# Fitting an antibody to an acidic face of a lipoyl-binding domain

How do you grip a surface where carboxylates sit beside greasy side chains and exposed backbone? Each charged or polar group that a binder covers gives up water and needs something in return, while the nonpolar patches need a close fit. That is the problem posed by this site on a lipoyl-binding domain-containing protein from Bacillota.

The target sequence: MIKYSENGLWIKQEDNRYTVGISPKGQDDIGDVSFVELFNQENLTIEDSFMSVEAAKAVTEFVSPLSGKVVAWHTELEDNPEMLNQVDTAVNWIYTLEEVDEAAFASLLDKDLPIVCEKKEGCEN

The starting antibody Fv: VH: QITLKESGPTLVKPTQTLTLTCTVSGFSLTNSLVNWIRQPPGKALEWLGVIRAKGHTRYNAAFMSRLTITKDNSKNQVVLTMNNMDPVDTATYYCARSRIGQLTVVLDYWGQGTLVTVSS VL: DIQMTQSPSSLSASVGDRVTITCKASQDISDRVAWYQQKPGKAPKLLIYDASTRETGVPDRFSGSGYGTDFTFTISSLQPEDIATYFCQQAISFPLTFGQGTKLEIK

Predicted structure:
């Protein structure tokens, strides 16, 4: 079961575990990633920042769409920030939570936000 | 009510170290970013660096060899230290807040600024 | 580093006039531009971010537009209290960089 956040994350539920990574919208928003710093918290609350990113189109701190206990961090990202630009969710994942409120997960988006094209009429939407 | 206020010396001699303190109110340093920016007389603003909510820093490469930003969350203070001051470093220095969780770093609240003059 | 070229450097206009200030980025910055107002002796104030989004509490006469490299800031009907220096900022990458500013005067 995959859901999405408004801030460009995908969330994949597998049993009681929820893995979070960067969605296609999130990837388009930031562009090529050159720097990642993971904050390595043991627990996250909704809206806690968990990662700093510097990229071609953004400098940002990502905030968590869910609360829960962090059971894994994708620590390779700090040495290989370009992994966030990959399409494969096995590569672009960031952290995994347990003890997540299912109602909070159910309230997330069913589809990723569209990539917006401002320059020309006729952009697909 | 969100405020930031810069304090410290207004006159510094060449080679001395400048220390400025930004005292904040109305928000927590644990969930905001604080930037330091300066404006030399008659010139554009220059971003010096930022300290993030979790305490990590990012510096402008032009200044990073002599620049340190630290904070004390419980005292609501962010401290700029700049070593080896030179007359070209004469400027008005500002601290400014940025919100977390956005794609960009914009400066939503600024201090009033403090003029630092570097001369013999 | 991304250079922001702002024009004009100064501007004189009458109350009620439409005022336009431009910024050009040295590379594509998407919509990642902010606009600030600084009145003499006062702290700068955020007016516009993401090219066209007004900060809360900012009057409707202030607006922004643009995408890519060319950005425009507009005051639709100049008021006496709008005397200030206005400057743009690219917010896409570190180091953050600013236009040199436009000093606006009422004649």
């Amino acid at each position: 079961m995959i859901k999405y956040s408004e801030n460009g994350l995908w969330i994949k539920q597998e049993d009681n575990r929820y893995t979070v990574g960067i969605s296609p919208k999130g990837q388009d928003d930031i562009g090529d990633v050159s720097f990642v710093e993971l904050f390595n918290q043991e627990n996250l609350t909704i809206e806690d920042s968990f990662m700093s990113v510097e990229a071609a189109k953004a400098v940002t701190e990502f905030v968590s769409p869910l609360s829960g206990k962090v059971v894994a961090w994708h620590t390779e990202l700090e040495d290989n920030p370009e992994m966030l630009n990959q399409v494969d969710t096995a590569v672009n994942w960031i952290y995994t939570l347990e003890e997540v409120d299912e109602a909070a997960f159910a309230s997330l988006l069913d589809k990723d936000l569209p990539i917006v094209c401002e320059k020309k009429e006729g952009c697909e939407n | 009510q969100i405020t930031l206020k810069e304090s410290g010396p207004t006159l510094v001699k060449p080679t001395q170290t400048l220390t400025l303190t930004c005292t904040v109110s109305g928000f927590s340093l644990t969930n905001s970013l604080v930037n330091w920016i300066r404006q030399p007389p008659g010139k554009a603003l220059e971003w010096l660096g930022v300290i993030r909510a979790k305490g990590h820093t990012r510096y402008n490469a032009a200044f990073m060899s002599r620049l340190t930003i630290t904070k004390d969350n419980s005292k609501n203070q962010v401290v700029l230290t700049m070593n080896n001051m030179d007359p070209v470093d004469t400027a008005t220095y500002y601290c400014a807040r940025s919100r977390i969780g956005q794609l960009t770093v914009v400066l939503d609240y600024w201090g009033q600024g403090t003029l630092v003059t570097v001369s013999s | 580093d991304i250079q922001m070229t702002q024009s004009p450097s100064s501007l004189s206009a009458s109350v009620g006039d439409r005022v336009t200030i431009t910024c050009k980025a040295s590379q594509d910055i998407s919509d990642r531009v902010a606009w600030y107002q600084q009145k003499p002796g006062k702290a700068p104030k955020l007016l516009i971010y993401d090219a066209s989004t007004r900060e809360t509490g900012v009057p409707d006469r202030f607006s922004g537009s643009g995408y890519g490299t060319d950005f425009t800031f507009t005051i639709s009907s100049l008021q006496p209290e709008d005397i200030a220096t206005y400057f743009c900022q690219q917010a896409i990458s570190f180091p953050l960089t600013f236009g040199q500013g436009t000093k606006l005067e009422i004649k």

Nothing here has been tested at the bench: all structures and effects on binding are computed.

Antibody residues are marked HC (heavy chain) or LC (light chain), and numbering runs sequentially along each chain. Each mutant is made from, and compared with, the best design so far, called the baseline.

## 1. HC H56->R

Q: Is it correct to say that HC H56->R outperforms the baseline in predicted binding?

A: Incorrect; it is predicted to underperform. In CDR-H2, HC H56 hydrogen bonds to target E37 and rests against both that glutamate and target F39. Arginine looks like a natural partner for an acid, but the mutant cannot be placed reliably on the target. The compact ring may offer a fit that extra charge cannot replace.

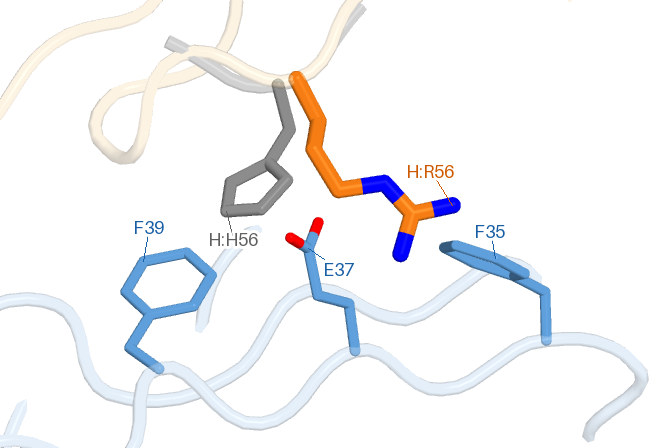
HC H56->R, with the old side chain in gray, the new one in orange, and target F35, E37 and F39 in blue. Dashes in these pictures mark polar contacts in a single prediction; the discussion ignores those that don't recur across predictions.

## 2. LC D28->Q

Q: Would you expect LC D28->Q to help this binder engage the target?

A: No, it is expected to hinder engagement. The mutation removes a negative charge from CDR-L1. LC D28 has no consistent contact with the target, and the mutant's binding geometry is uncertain, so the contacts don't explain the loss.

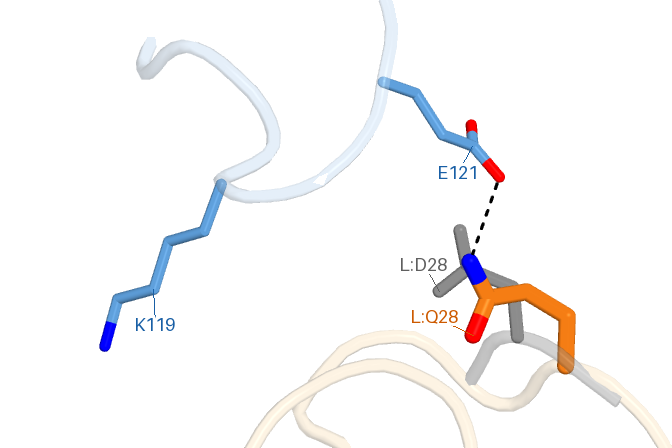
LC D28->Q with target K119 and E121.

## 3. HC R58->H

Q: Claim: HC R58->H is a better predicted binder than the baseline. Agree or disagree?

A: Disagree; its computed binding is far worse. HC R58, in CDR-H2, lies against target E54 and forms a salt bridge with it. Histidine is shorter and mostly neutral, so it probably cannot sustain that pairing, although there is no dependable mutant structure to check.

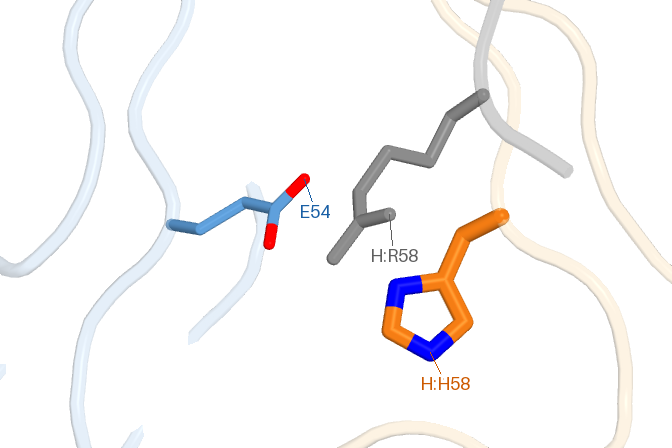
HC R58->H with target E54.

## 4. HC L103->M

Q: Is HC L103->M an upgrade?

A: No, a predicted downgrade. HC L103 sits in CDR-H3, touching target D29 and A58 while its backbone hydrogen bonds to that of target V59. Methionine is also nonpolar, but longer and more flexible. Its placement here is unresolved, leaving no clear reason why this baseline does better with leucine.

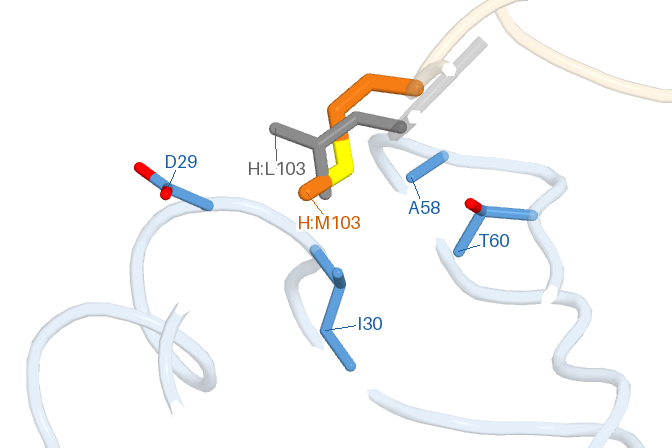
HC L103->M among target D29, I30, A58 and T60.

## 5. LC A91->F

Q: Is it correct to say that LC A91->F outperforms the baseline?

A: Incorrect; its modelled binding is weaker. LC A91, in CDR-L3, only grazes target V59. A phenyl ring could in principle extend that nonpolar contact, but no convincing complex emerges. The ring may crowd the antibody's own loops.

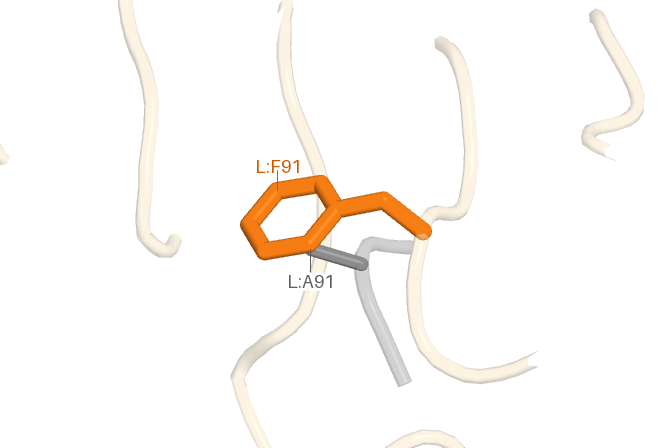
LC A91->F, with no target residue near enough to draw.

## 6. LC R32->W

Q: Would you expect LC R32->W to help engagement?

A: No, it is predicted to hinder it severely. From CDR-L1, LC R32 hydrogen bonds to the backbone of target D29 and K57. Arginine suits this job because its flexible arm carries several donors for carbonyl oxygens. The mutant's pose is uncertain, but a rigid indole with a single donor is unlikely to span the same partners.

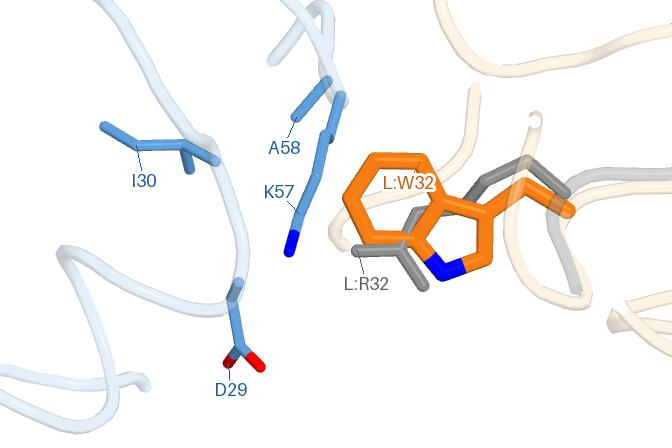
LC R32->W laid onto the baseline's pose, with target D29, I30, K57 and A58.

## 7. HC L103->V

Q: Claim: HC L103->V improves on the baseline. Agree or disagree?

A: Disagree; it is predicted to bind worse. Valine is shorter than leucine and branches next to the backbone. It may fall short of target D29 and A58, or disturb the backbone bond to target V59. Without a trustworthy pose, both remain guesses.

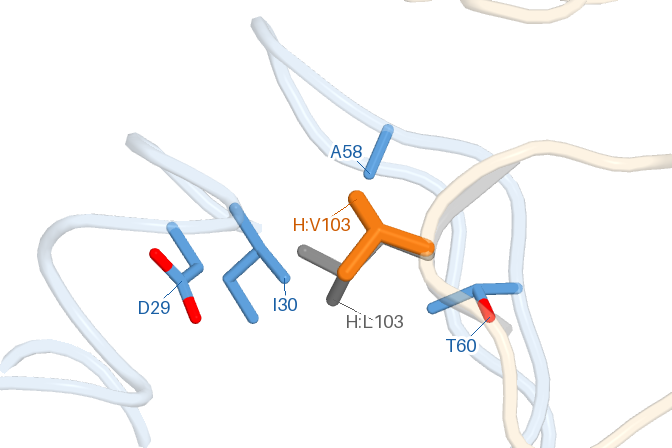
HC L103->V with target D29, I30, A58 and T60.

## 8. HC I100->W

Q: Is HC I100->W an upgrade?

A: No, a large predicted downgrade. HC I100, in CDR-H3, brushes target E47, S49, E61 and V63, and the tryptophan mutant has no well-defined placement. Light contact need not mean spare room: the indole may be too bulky, or may cover acids without compensating them.

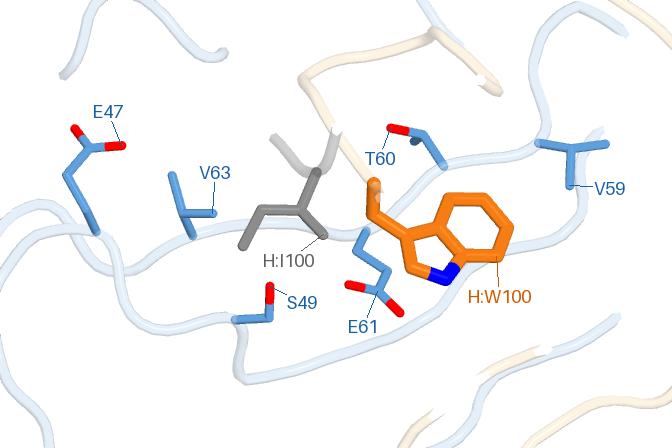
HC I100->W amid target E47, S49, V59, T60, E61 and V63.

## 9. HC A53->R

Q: Is it correct to say that HC A53->R outperforms the baseline?

A: Correct; predicted binding is far better, and this mutant becomes the baseline. In CDR-H2, alanine hardly reaches target E61. Arginine forms a salt bridge with it and lies against target F39, plausibly making use of both its charge and its length.

The pose also shifts. HC R52 gains a salt bridge to target E37 and now leans on target F35 and E54, giving up its packing against target S52 and E61. HC K54 leaves target F39. Some of the gain may come from this rearrangement.

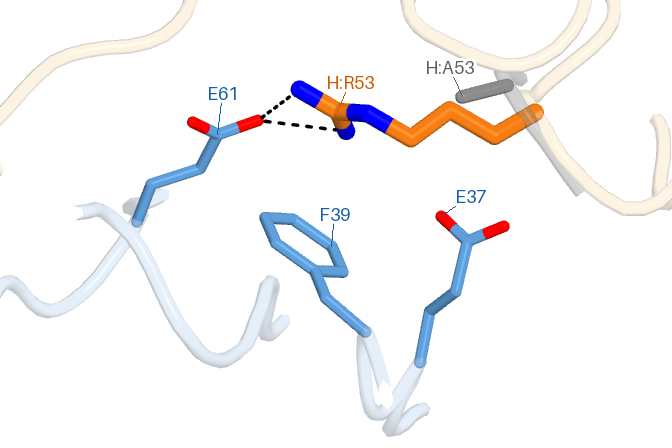
HC A53->R with target E37, F39 and E61, the unmutated binder laid onto the mutant's pose.

## 10. HC K54->F

Q: Would you expect HC K54->F to help engagement?

A: No, it is expected to hinder it badly. In the shifted pose, this CDR-H2 lysine forms a salt bridge with target E78 and hydrogen bonds to the backbone of target L38. It also rests against target E37, bonding to it through its own backbone. The mutant cannot be positioned with confidence, but phenylalanine lacks the charge and the side-chain donor, which probably explains the loss.

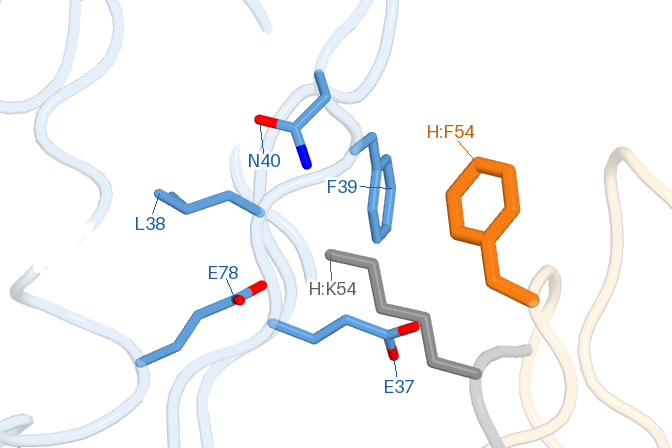
HC K54->F with target E37, L38, F39, N40 and E78.

## 11. HC H56->L

Q: Claim: HC H56->L is a better predicted binder than the baseline. Agree or disagree?

A: Disagree; modelled binding is far worse. HC H56 now sits against target F35. Leucine keeps that contact and adds target E37, while LC I92 picks up target K57, so the contacts alone don't explain the drop. With arginine also losing earlier, histidine's flat, polar ring may be especially suited to a spot between an aromatic ring and an acid.

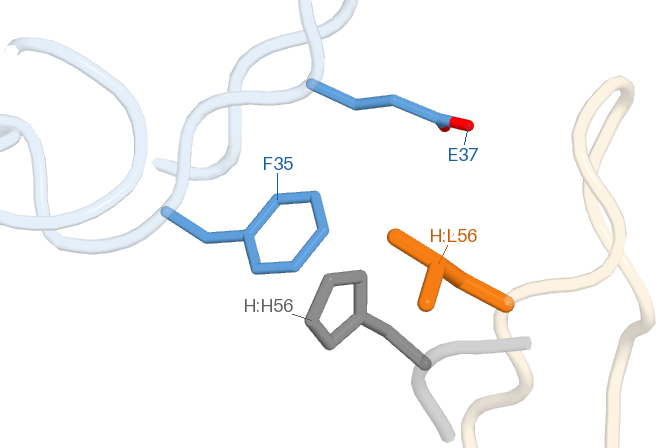
HC H56->L beside target F35 and E37.

## 12. LC S93->V

Q: Is LC S93->V an upgrade?

A: Yes, a predicted upgrade, and it joins HC A53->R in the baseline. This CDR-L3 serine only skims target V59, whereas valine nestles against target A58. Swapping a hydroxyl for methyl groups likely gives that alanine a better nonpolar partner with little added bulk.

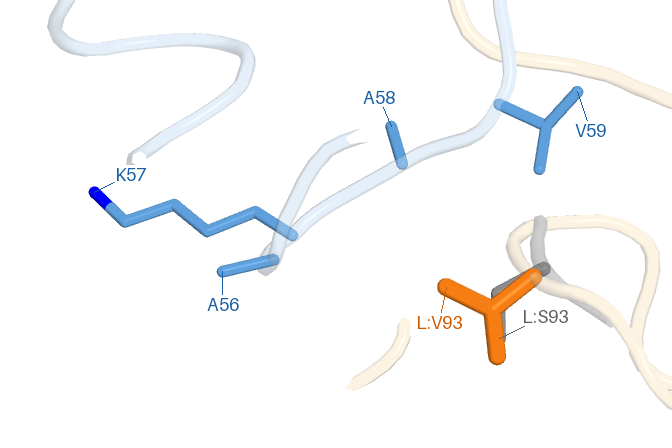
LC S93->V with target A56, K57, A58 and V59.

## 13. HC R52->S

Q: Is it correct to say that HC R52->S outperforms the baseline?

A: Incorrect; it is predicted to underperform by a wide margin. HC R52, in CDR-H2, forms salt bridges with target E37 and E54, lies against both and against target F35, and hydrogen bonds to target S52. Small, neutral serine presumably cannot hold this network together, and the mutant yields no reliable complex.

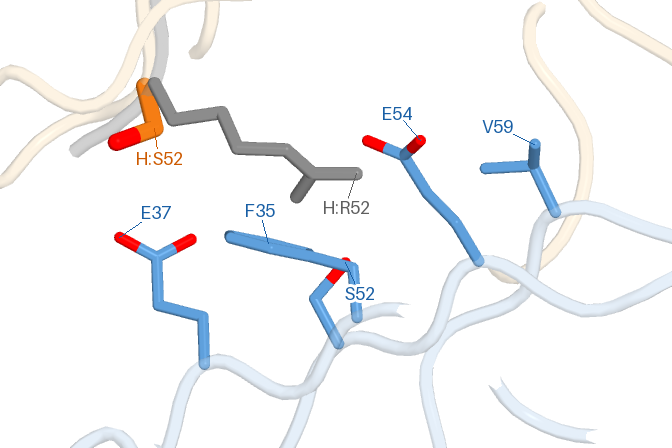
HC R52->S laid onto the baseline's pose, with target F35, E37, S52, E54 and V59.

## 14. HC R58->N

Q: Would you expect HC R58->N to help engagement?

A: No, it is predicted to hinder it. The salt bridge to target E54 becomes a hydrogen bond. HC R52 also loses its salt bridge to target E37 and LC F94 loses touch with target E54, though HC Q102 gains contact with target N7. Together with the histidine mutant, this suggests that the position needs arginine's reach, its charge, or both.

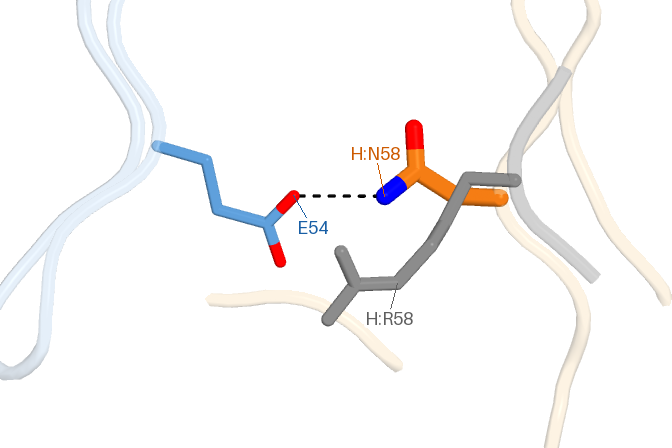
HC R58->N with target E54.

## 15. LC I92->T

Q: Claim: LC I92->T improves on the baseline. Agree or disagree?

A: Disagree; predicted binding is about equal, and isoleucine stays. In CDR-L3, threonine trades packing against target A58 for a hydrogen bond to the backbone of target K57. LC R32 also gains a bond to that backbone, and HC L103 meets target D29. The backbone pairing of LC position 92 with target V59 survives, and the other changes seem to cancel out.

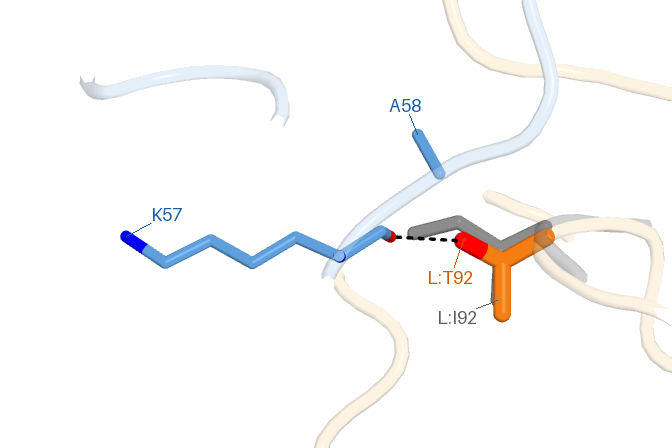
LC I92->T beside target K57 and A58.

## 16. HC L103->M

Q: On the current baseline, is HC L103->M an upgrade?

A: Yes, a predicted upgrade, and it is carried forward. Leucine now touches target A58 and T60, whereas methionine touches target A58 and D29. Both hydrogen bond to target T60 through their backbone.

The same mutation loses as mutant 4, but HC A53->R and LC S93->V have since arrived and the pose has moved. Methionine's longer, flexible chain may now be useful for reaching target D29, which leucine already touches in the starting pose.

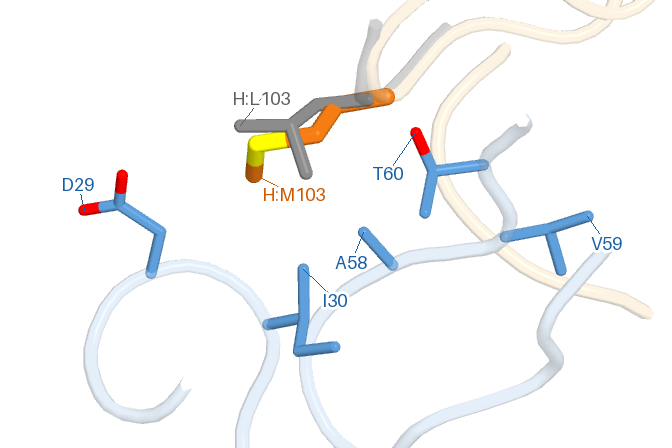
HC L103->M with target D29, I30, A58, V59 and T60.

## What this target wants

The best design combines HC A53->R, HC L103->M and LC S93->V. Its interface is modelled with confidence, and its predicted binding is far better than the start's.

Its sequence: VH: QITLKESGPTLVKPTQTLTLTCTVSGFSLTNSLVNWIRQPPGKALEWLGVIRRKGHTRYNAAFMSRLTITKDNSKNQVVLTMNNMDPVDTATYYCARSRIGQMTVVLDYWGQGTLVTVSS VL: DIQMTQSPSSLSASVGDRVTITCKASQDISDRVAWYQQKPGKAPKLLIYDASTRETGVPDRFSGSGYGTDFTFTISSLQPEDIATYFCQQAIVFPLTFGQGTKLEIK

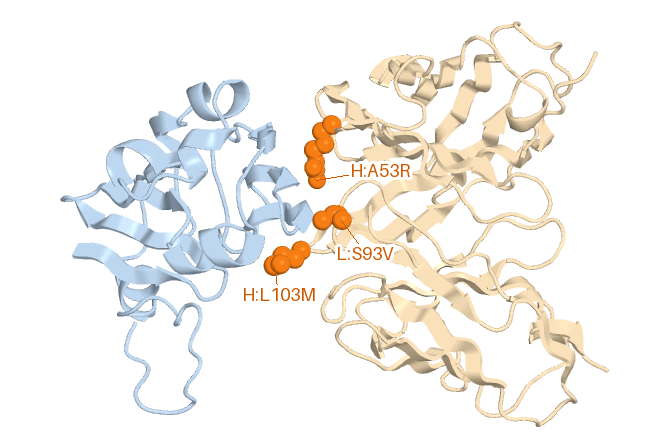
The final complex, with the target in pale blue, the binder in pale orange, and side chains that differ from the start as orange spheres.

The predictions favor long, positively charged side chains in CDR-H2, each matched to target glutamates: HC R52 to E37 and E54, HC R53 to E61, HC K54 to E78, and HC R58 to E54. Charge does not help everywhere, though. Beside target F35, HC H56 fares better than either arginine or leucine.

Around target A58 to E61, they favor backbone hydrogen bonds from CDR-H3 and CDR-L3, flanked by nonpolar side chains. LC V93 and, in the final setting, HC M103 cover target A58, while HC I100, HC V105 and LC F94 surround target V59. LC position 92, which pairs through its backbone, accepts isoleucine or threonine.

The predictions argue against replacing the salt-bridging residues with neutral ones, swapping LC D28 for glutamine, or putting large aromatics at HC I100, LC R32 or LC A91. They also show that a verdict belongs to its baseline, so a close substitution deserves another look when the pose shifts.